# Reading a nanobody interface, mutant by mutant

The target is the cyanophage baseplate Pam3 plug gp18 domain-containing protein, possibly just one domain of it. Every structure and binding outcome here is computed, and none is measured in an experiment.

Target sequence: MNLQEIPLTPNNQHFSITLAGQLLNMRIIWRDAAGWVMDLMNSADEVLISGAPLVPGVDLLAQYKHLGIKGALVVAVENTAEQYPSKTNLGLASHLYFIPESP

Starting nanobody: QVQLQESGGGLVQPGGSLRLSCAASGLPIARSIGSWYRQAPGKERELVATTFLIAKYTQYADSVKGRFTISRDNAKNTVSLQMNSLKPEDTAVYYCNLERFRRPGGDGYWGQGTQVTVSS

Structure prediction before any mutation:
Amino acid sequence: MNLQEIPLTPNNQHFSITLAGQLLNMRIIWRDAAGWVMDLMNSADEVLISGAPLVPGVDLLAQYKHLGIKGALVVAVENTAEQYPSKTNLGLASHLYFIPESP
Amino acid sequence: QVQLQESGGGLVQPGGSLRLSCAASGLPIARSIGSWYRQAPGKERELVATTFLIAKYTQYADSVKGRFTISRDNAKNTVSLQMNSLKPEDTAVYYCNLERFRRPGGDGYWGQGTQVTVSS
């Protein structure tokens, strides 16, 4: 399994990343009511996914398979009593992973 | 240090069931990505099922969805695969794989495999 950890910090952030060979831009922003949310853009900054909450238990790409990104984006929170990444634990005790479908 | 013991393989008729178990020592399964792979003779090893507990994430190969269920027992530090409605095409050596969640990207740890044969 070629699990890819996407390194995050507990800050609003915007960066380039390659997922399954596709160059993308990712933005992670804290929103008070929704917690951490992800936007995903193509390399030309056209929005592909807007406002996807970082929550465990789902593939964040599940409704976006038409984008051709071959894999799953999943959120892990080390303290299983917590339902979501906290404002202060993103990238520390909570993590974002890409799980490629594999060739 | 890390050791995986697979068990539960065998010979079964089509439509039957088997339960595979992977007992781990040296690596807590609660903080690991657990997977079952299989390899038929002359074919590439393929992913069957994955469980990633702290992500509450489970994935199955399309060919086994609805028939196989991956599960874990934290008290016994065991990952299991319940295989129902078995078909001859499920015949393979089944391998358990465990990978640490904090340092992914390696091969992880592998068991030696257990043979599953589905034949009338």

Numbering runs sequentially along each chain, without an antibody scheme. Mutations always belong to the binder, and each mutant builds on the best design so far, the baseline.

In the starting model, CDR2 lies along the target's strands. The backbones of I54 and A55 hydrogen-bond to target V77 and G57, while F52 and Y57 flank target V74. Binder I33, Y37 and T50 meet the target's N-terminal M1. R31 in CDR1 forms a salt bridge with target E78, and F101 in CDR3 rests against target E78 and H95.

## Mutant 1

Problem: Do S35R, E99Y, F101L and G105T do anything to binding?

Solution: Yes, they weaken predicted binding. Y99 gains packing on target L3, but L101 gives up phenylalanine's contacts with target E78, H95 and Y97. R35 and T105 offer little in return.

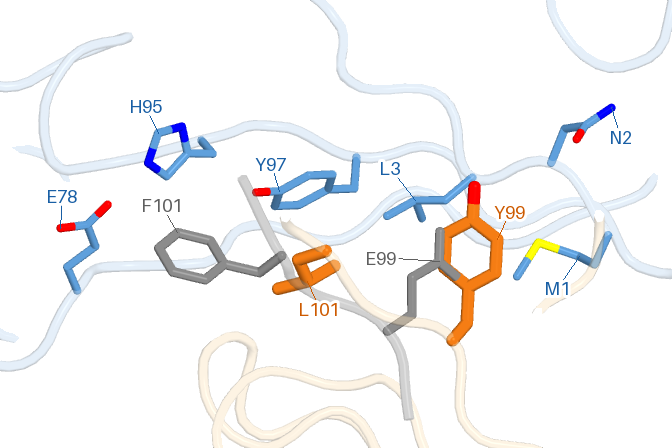
F101L and E99Y near target L3, E78 and Y97, with old side chains gray, new ones orange and target residues blue. Only one of the repeated predictions is pictured each time, with dashes for its possible hydrogen bonds; the discussion ignores those that don't recur across predictions.

## Mutant 2

Problem: If the budget covers only improvements, does G108E qualify?

Solution: It doesn't; predicted binding drops sharply, and no reliable pose emerges. G108 in CDR3 has no lasting target contact, so the contacts don't explain this.

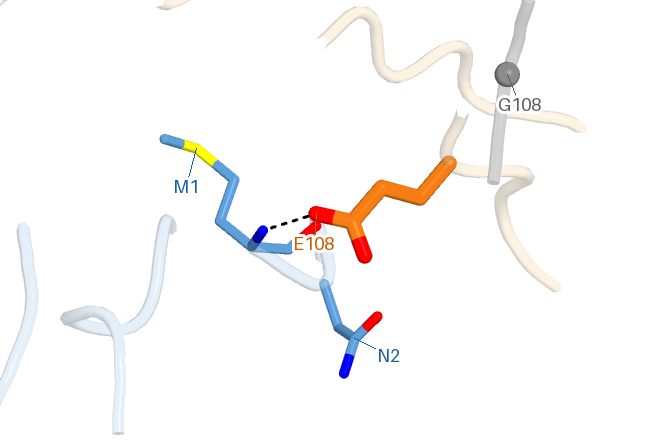
G108E with target M1 and N2.

## Mutant 3

Problem: Do F52L, F101A and P104G weaken binding?

Solution: Yes, in the prediction. L52 trades target V74 for I99, G104 loses proline's contact with target L3, and the backbone bond from I54 to target V77 disappears. Smaller side chains may support the interface less well.

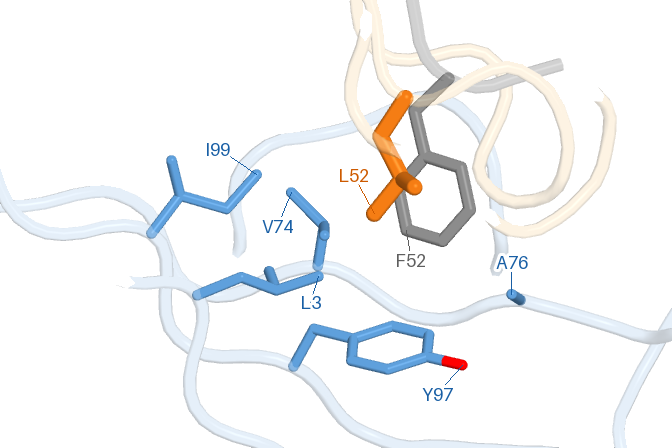
F52L among target V74, Y97 and I99.

## Mutant 4

Problem: How do F101Q, R102Y and P104Q alter the interaction?

Solution: The predicted interaction is greatly diminished, with no dependable pose. Polar glutamines replace CDR3 residues that lie against target H95 and L3, perhaps sacrificing nonpolar packing.

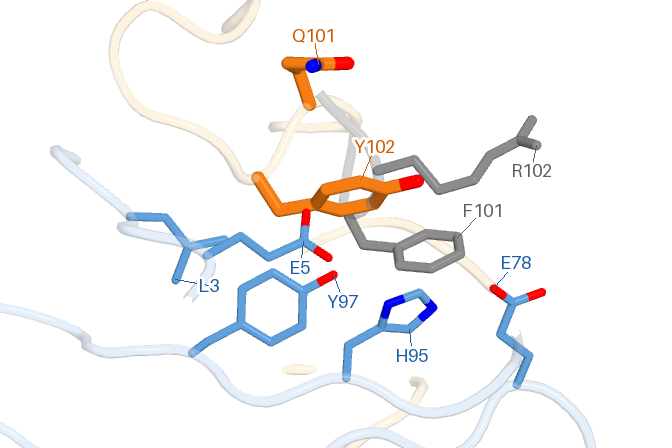
R102Y and F101Q laid onto the baseline pose, near target E78, H95 and Y97.

## Mutant 5

Problem: Do I33L, P104G and G105I affect binding at all?

Solution: Yes, modelled binding weakens. L33 adds target I99 to its contacts, but G104 leaves target L3 and I105 finds no partner. F101 also loses its hold on target E78 and its bond to Y97, suggesting that CDR3 is disturbed.

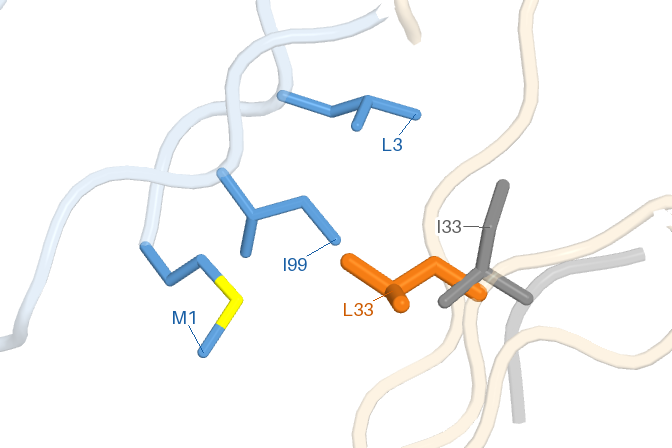
I33L beside target M1, L3 and I99.

## Mutant 6

Problem: Do F52L, K56G, F101A and P104G earn a place in the budget?

Solution: They don't; predicted binding falls steeply and the pose is uncertain. This is mutant 3 plus K56G. K56 only grazes the target, so glycine may hurt by loosening CDR2.

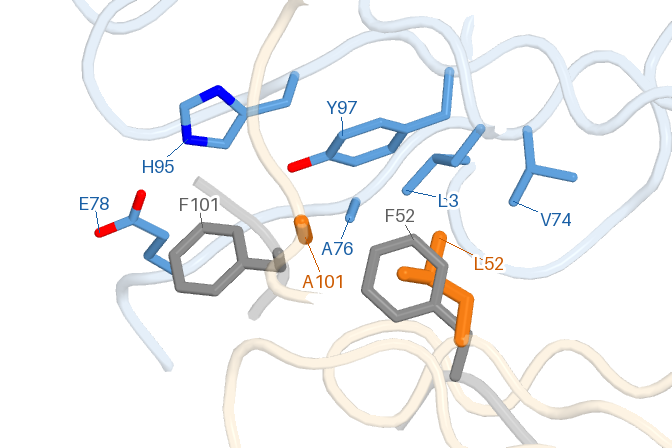
F52L and F101A with target V74, E78 and Y97.

## Mutant 7

Problem: Does T50Y weaken binding?

Solution: No, it greatly strengthens predicted binding. Threonine at this CDR2 position reaches only target M1, whereas tyrosine spans M1 and I99, plausibly covering more hydrophobic surface. Binder Y57 cedes that I99 contact, and R102 gains a salt bridge to target E78. T50Y joins the baseline.

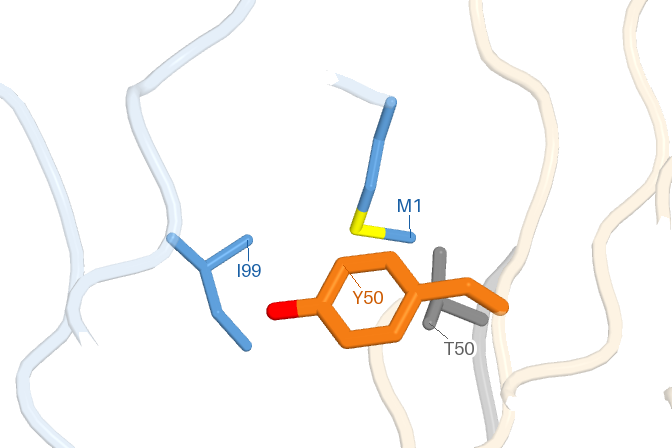
T50Y with target M1 and I99.

## Mutant 8

Problem: How does F101A alter the interaction?

Solution: It leaves the predicted interaction essentially unaltered. Packing on target E78 and Y97 goes, but the hydrogen bond to Y97 survives, since it uses the binder's backbone. The ring seems dispensable here. The baseline stays as it is.

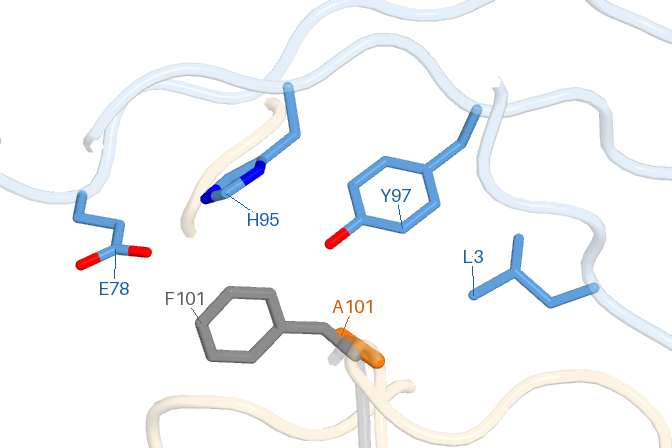
F101A near target E78, H95 and Y97.

## Mutant 9

Problem: Do Y50V, E99F and G105Y do anything to binding?

Solution: Yes, they weaken it greatly in the model. The pose shifts, with F99 meeting target Y97 and Y105 meeting target P7. Binder V50, I33 and Y37 all lose their contacts with target M1, which may outweigh the new aromatic packing.

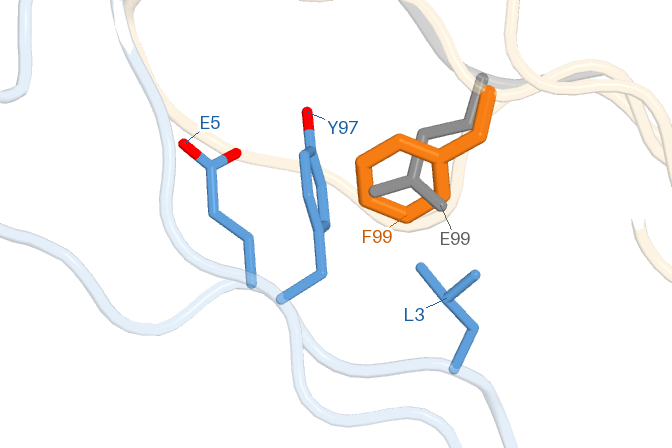
E99F near target Y97, with the old binder laid onto the new pose.

## Mutant 10

Problem: Are F52L, I54F, R102K and P104F worth funding?

Solution: They aren't; predicted binding goes far down. F54 reaches more target residues but lacks the backbone bond to V77, and A55 loses its bond to target G57. K102 also forfeits the salt bridge to target E78. Extra bulk apparently cannot replace these polar contacts.

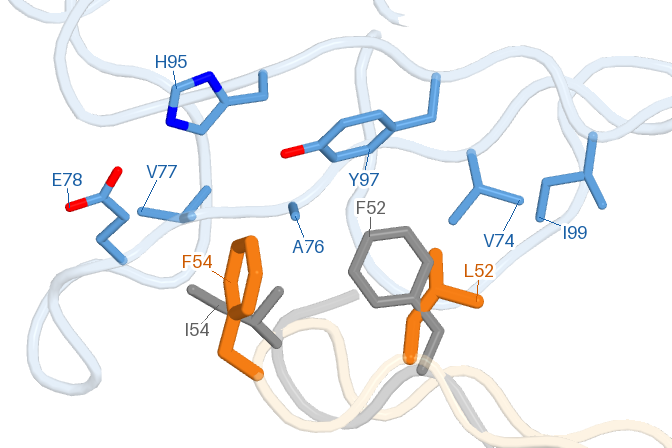
I54F and F52L near target A76, V77 and Y97.

## Mutant 11

Problem: Do Y50V, A55V, R102T and G105L weaken binding?

Solution: Yes, severely, according to the prediction. The binder adopts another pose, with V55 against target D59 and A72 and no longer bonded to G57. V50 loses target I99, and T102 cannot form arginine's salt bridge.

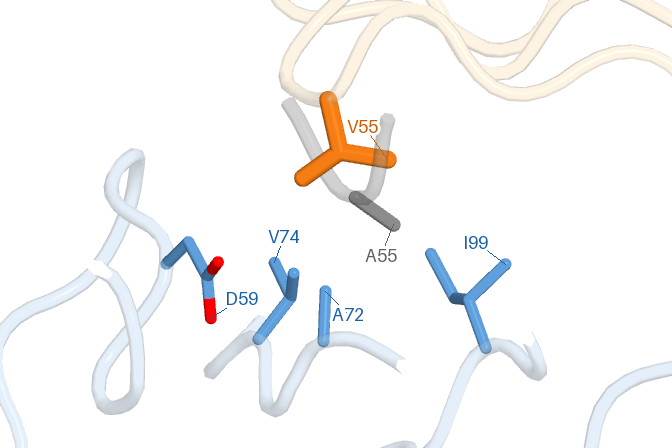
A55V near target D59 and A72, with the old binder laid onto the new pose.

## Mutant 12

Problem: How do Y50V, A55V, K56N and F101K alter the interaction?

Solution: It is predicted to be much diminished, and no convincing pose remains. As in mutant 11, position 50 loses its ring and position 55 gains a branched side chain, though the blame cannot be separated.

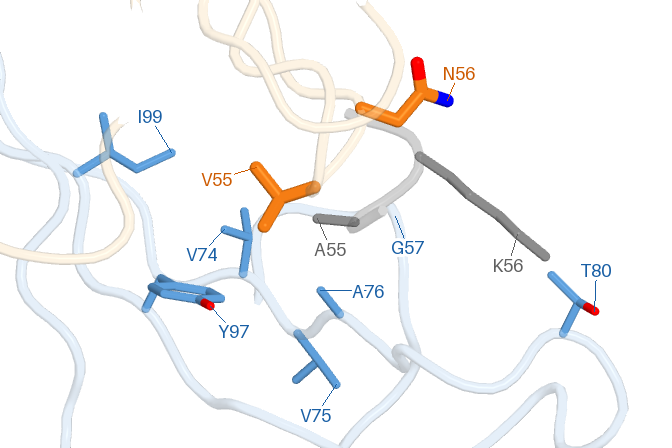
A55V and K56N with target G57, V74 and A76.

## Mutant 13

Problem: Do I33L, Y57W, F101A and G106F affect binding at all?

Solution: Yes, they strengthen predicted binding. W57 keeps tyrosine's contacts with target V58, D59, A72 and V74 and adds G57. L33 adds target I99, A101 settles against target L3 and Y97, and F106 brushes target N2. Broader packing may offset R102's lost salt bridge. No single mutation can claim the gain, and all four are carried forward.

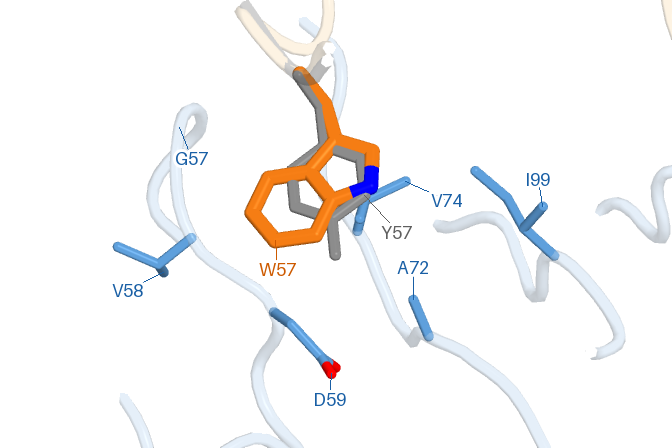
Y57W against target G57, V58, D59, A72 and V74.

## Mutant 14

Problem: Does the reversion Y50T make the budget?

Solution: It doesn't; predicted binding declines sharply. Threonine keeps target M1 but loses I99, mirroring mutant 7 and supporting the value of the ring's reach.

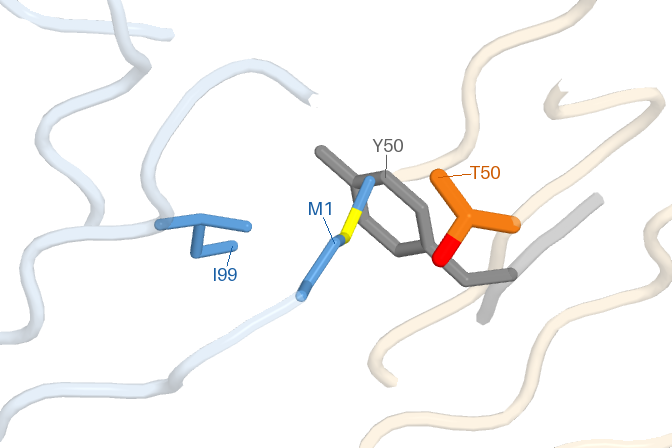
Y50T beside target M1 and I99.

## Mutant 15

Problem: Do I54E, A55L, A101L and F106V weaken binding?

Solution: Yes, greatly in the prediction, which gives no trustworthy pose. E54 would bring negative charge near target E78, and L55 may crowd the site that alanine fits.

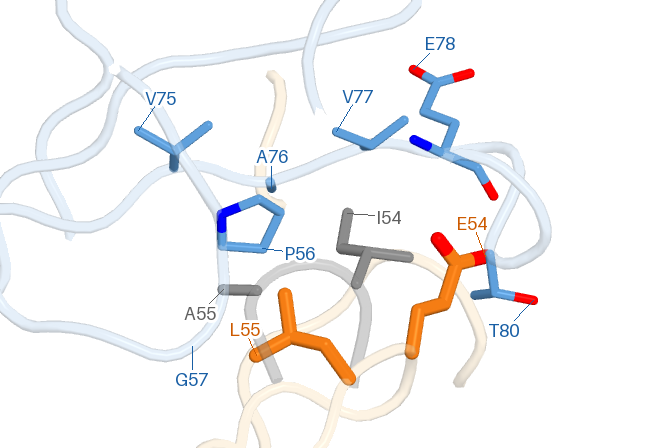
A55L and I54E laid onto the baseline pose, near target G57, A76 and E78.

## Mutant 16

Problem: How does A55M alter the interaction?

Solution: The modelled interaction is greatly diminished. Methionine still touches target V74 and A76, but CDR2's backbone bonds to target G57 and V77 both vanish. The longer side chain probably holds the backbones apart.

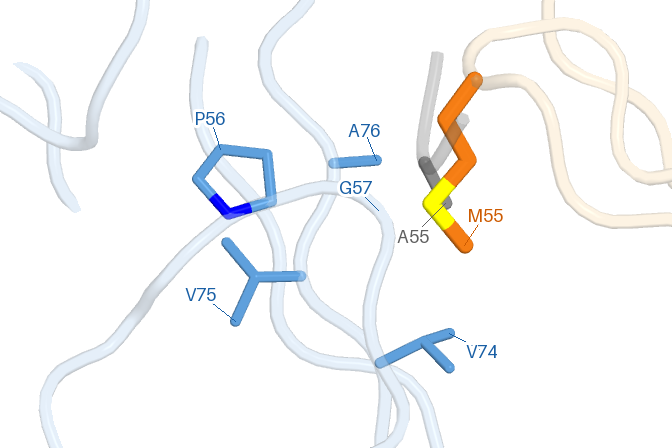
A55M near target G57, V74 and A76.

## Mutant 17

Problem: Do L33E, Y50S and F106I do anything to binding?

Solution: Yes, expected binding is far weaker. E33 loses target L3 and I99, S50 and I106 make no lasting contact, and the pose shifts, breaking R31's salt bridge. Polar side chains likely suit this hydrophobic patch poorly.

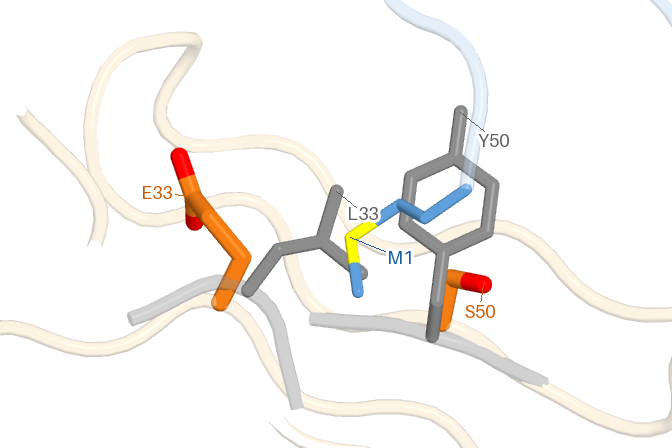
L33E and Y50S near target M1, with the old binder laid onto the new pose.

## Mutant 18

Problem: Do G34M, R100K and G108E qualify for the budget?

Solution: They qualify; predicted binding goes up, and all three enter the baseline. M34 and K100 have no lasting target contact, and E108 only skims target M1 and N2. Binder R103 and F106 gain packing on target E5 and N2, hinting at an indirect effect on CDR3, but the cause is unclear. G108E alone fares badly in mutant 2, so context seems to matter.

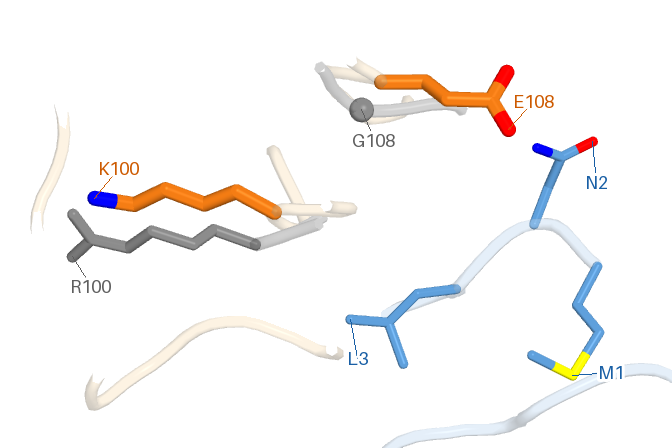
G108E and R100K near target M1, N2 and L3.

## Mutant 19

Problem: Does W57K weaken binding?

Solution: Yes, the prediction says it does. Lysine keeps only target V74 from tryptophan's broad footprint, and I54 loses its bond to target V77. A narrow, charged chain seems a poor substitute for a flat ring, even near the target's acidic D59.

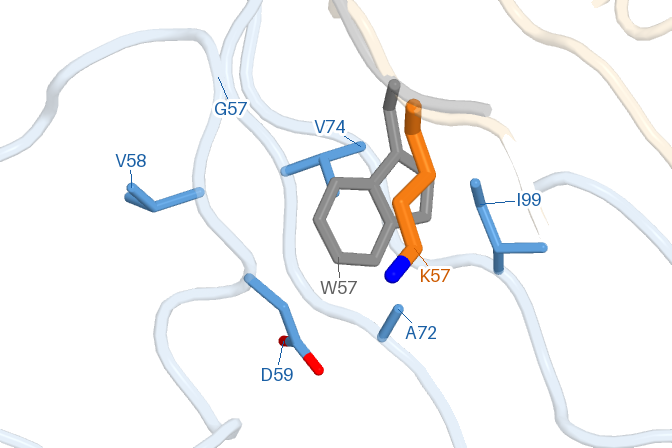
W57K near target D59, A72 and V74.

## What this target wants

The best design is mutant 18, carrying I33L, G34M, T50Y, Y57W, R100K, F101A, G106F and G108E. It is predicted to bind far better than the start, with a confidently modelled interface.

Final sequence: QVQLQESGGGLVQPGGSLRLSCAASGLPIARSLMSWYRQAPGKERELVAYTFLIAKWTQYADSVKGRFTISRDNAKNTVSLQMNSLKPEDTAVYYCNLEKARRPGFDEYWGQGTQVTVSS

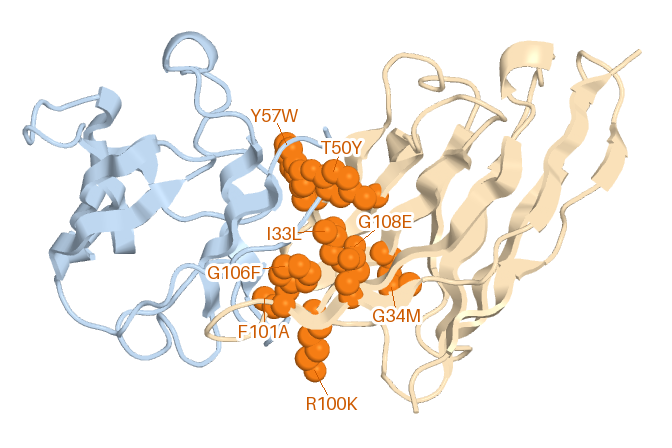
The final complex, target pale blue and binder pale orange, with side chains that differ from the start as orange spheres.

The predictions favor an interface centred on CDR2: tyrosine at 50 spanning target M1 and I99, a small alanine at 55 allowing backbone bonds to target G57 and V77, and a broad aromatic at 57 covering target V58, D59, A72 and V74. With less direct evidence, they favor keeping F52, I54 and K56, a hydrophobic residue at 33 against target L3 and I99, and R31 paired with target E78. Binder position 101 can be as small as alanine.

The predictions disfavor small residues at binder position 50, bulk at 55, lysine at 57, and probably acidic side chains at 33 or 54. New packing that costs CDR2 its backbone hydrogen bonds is best avoided.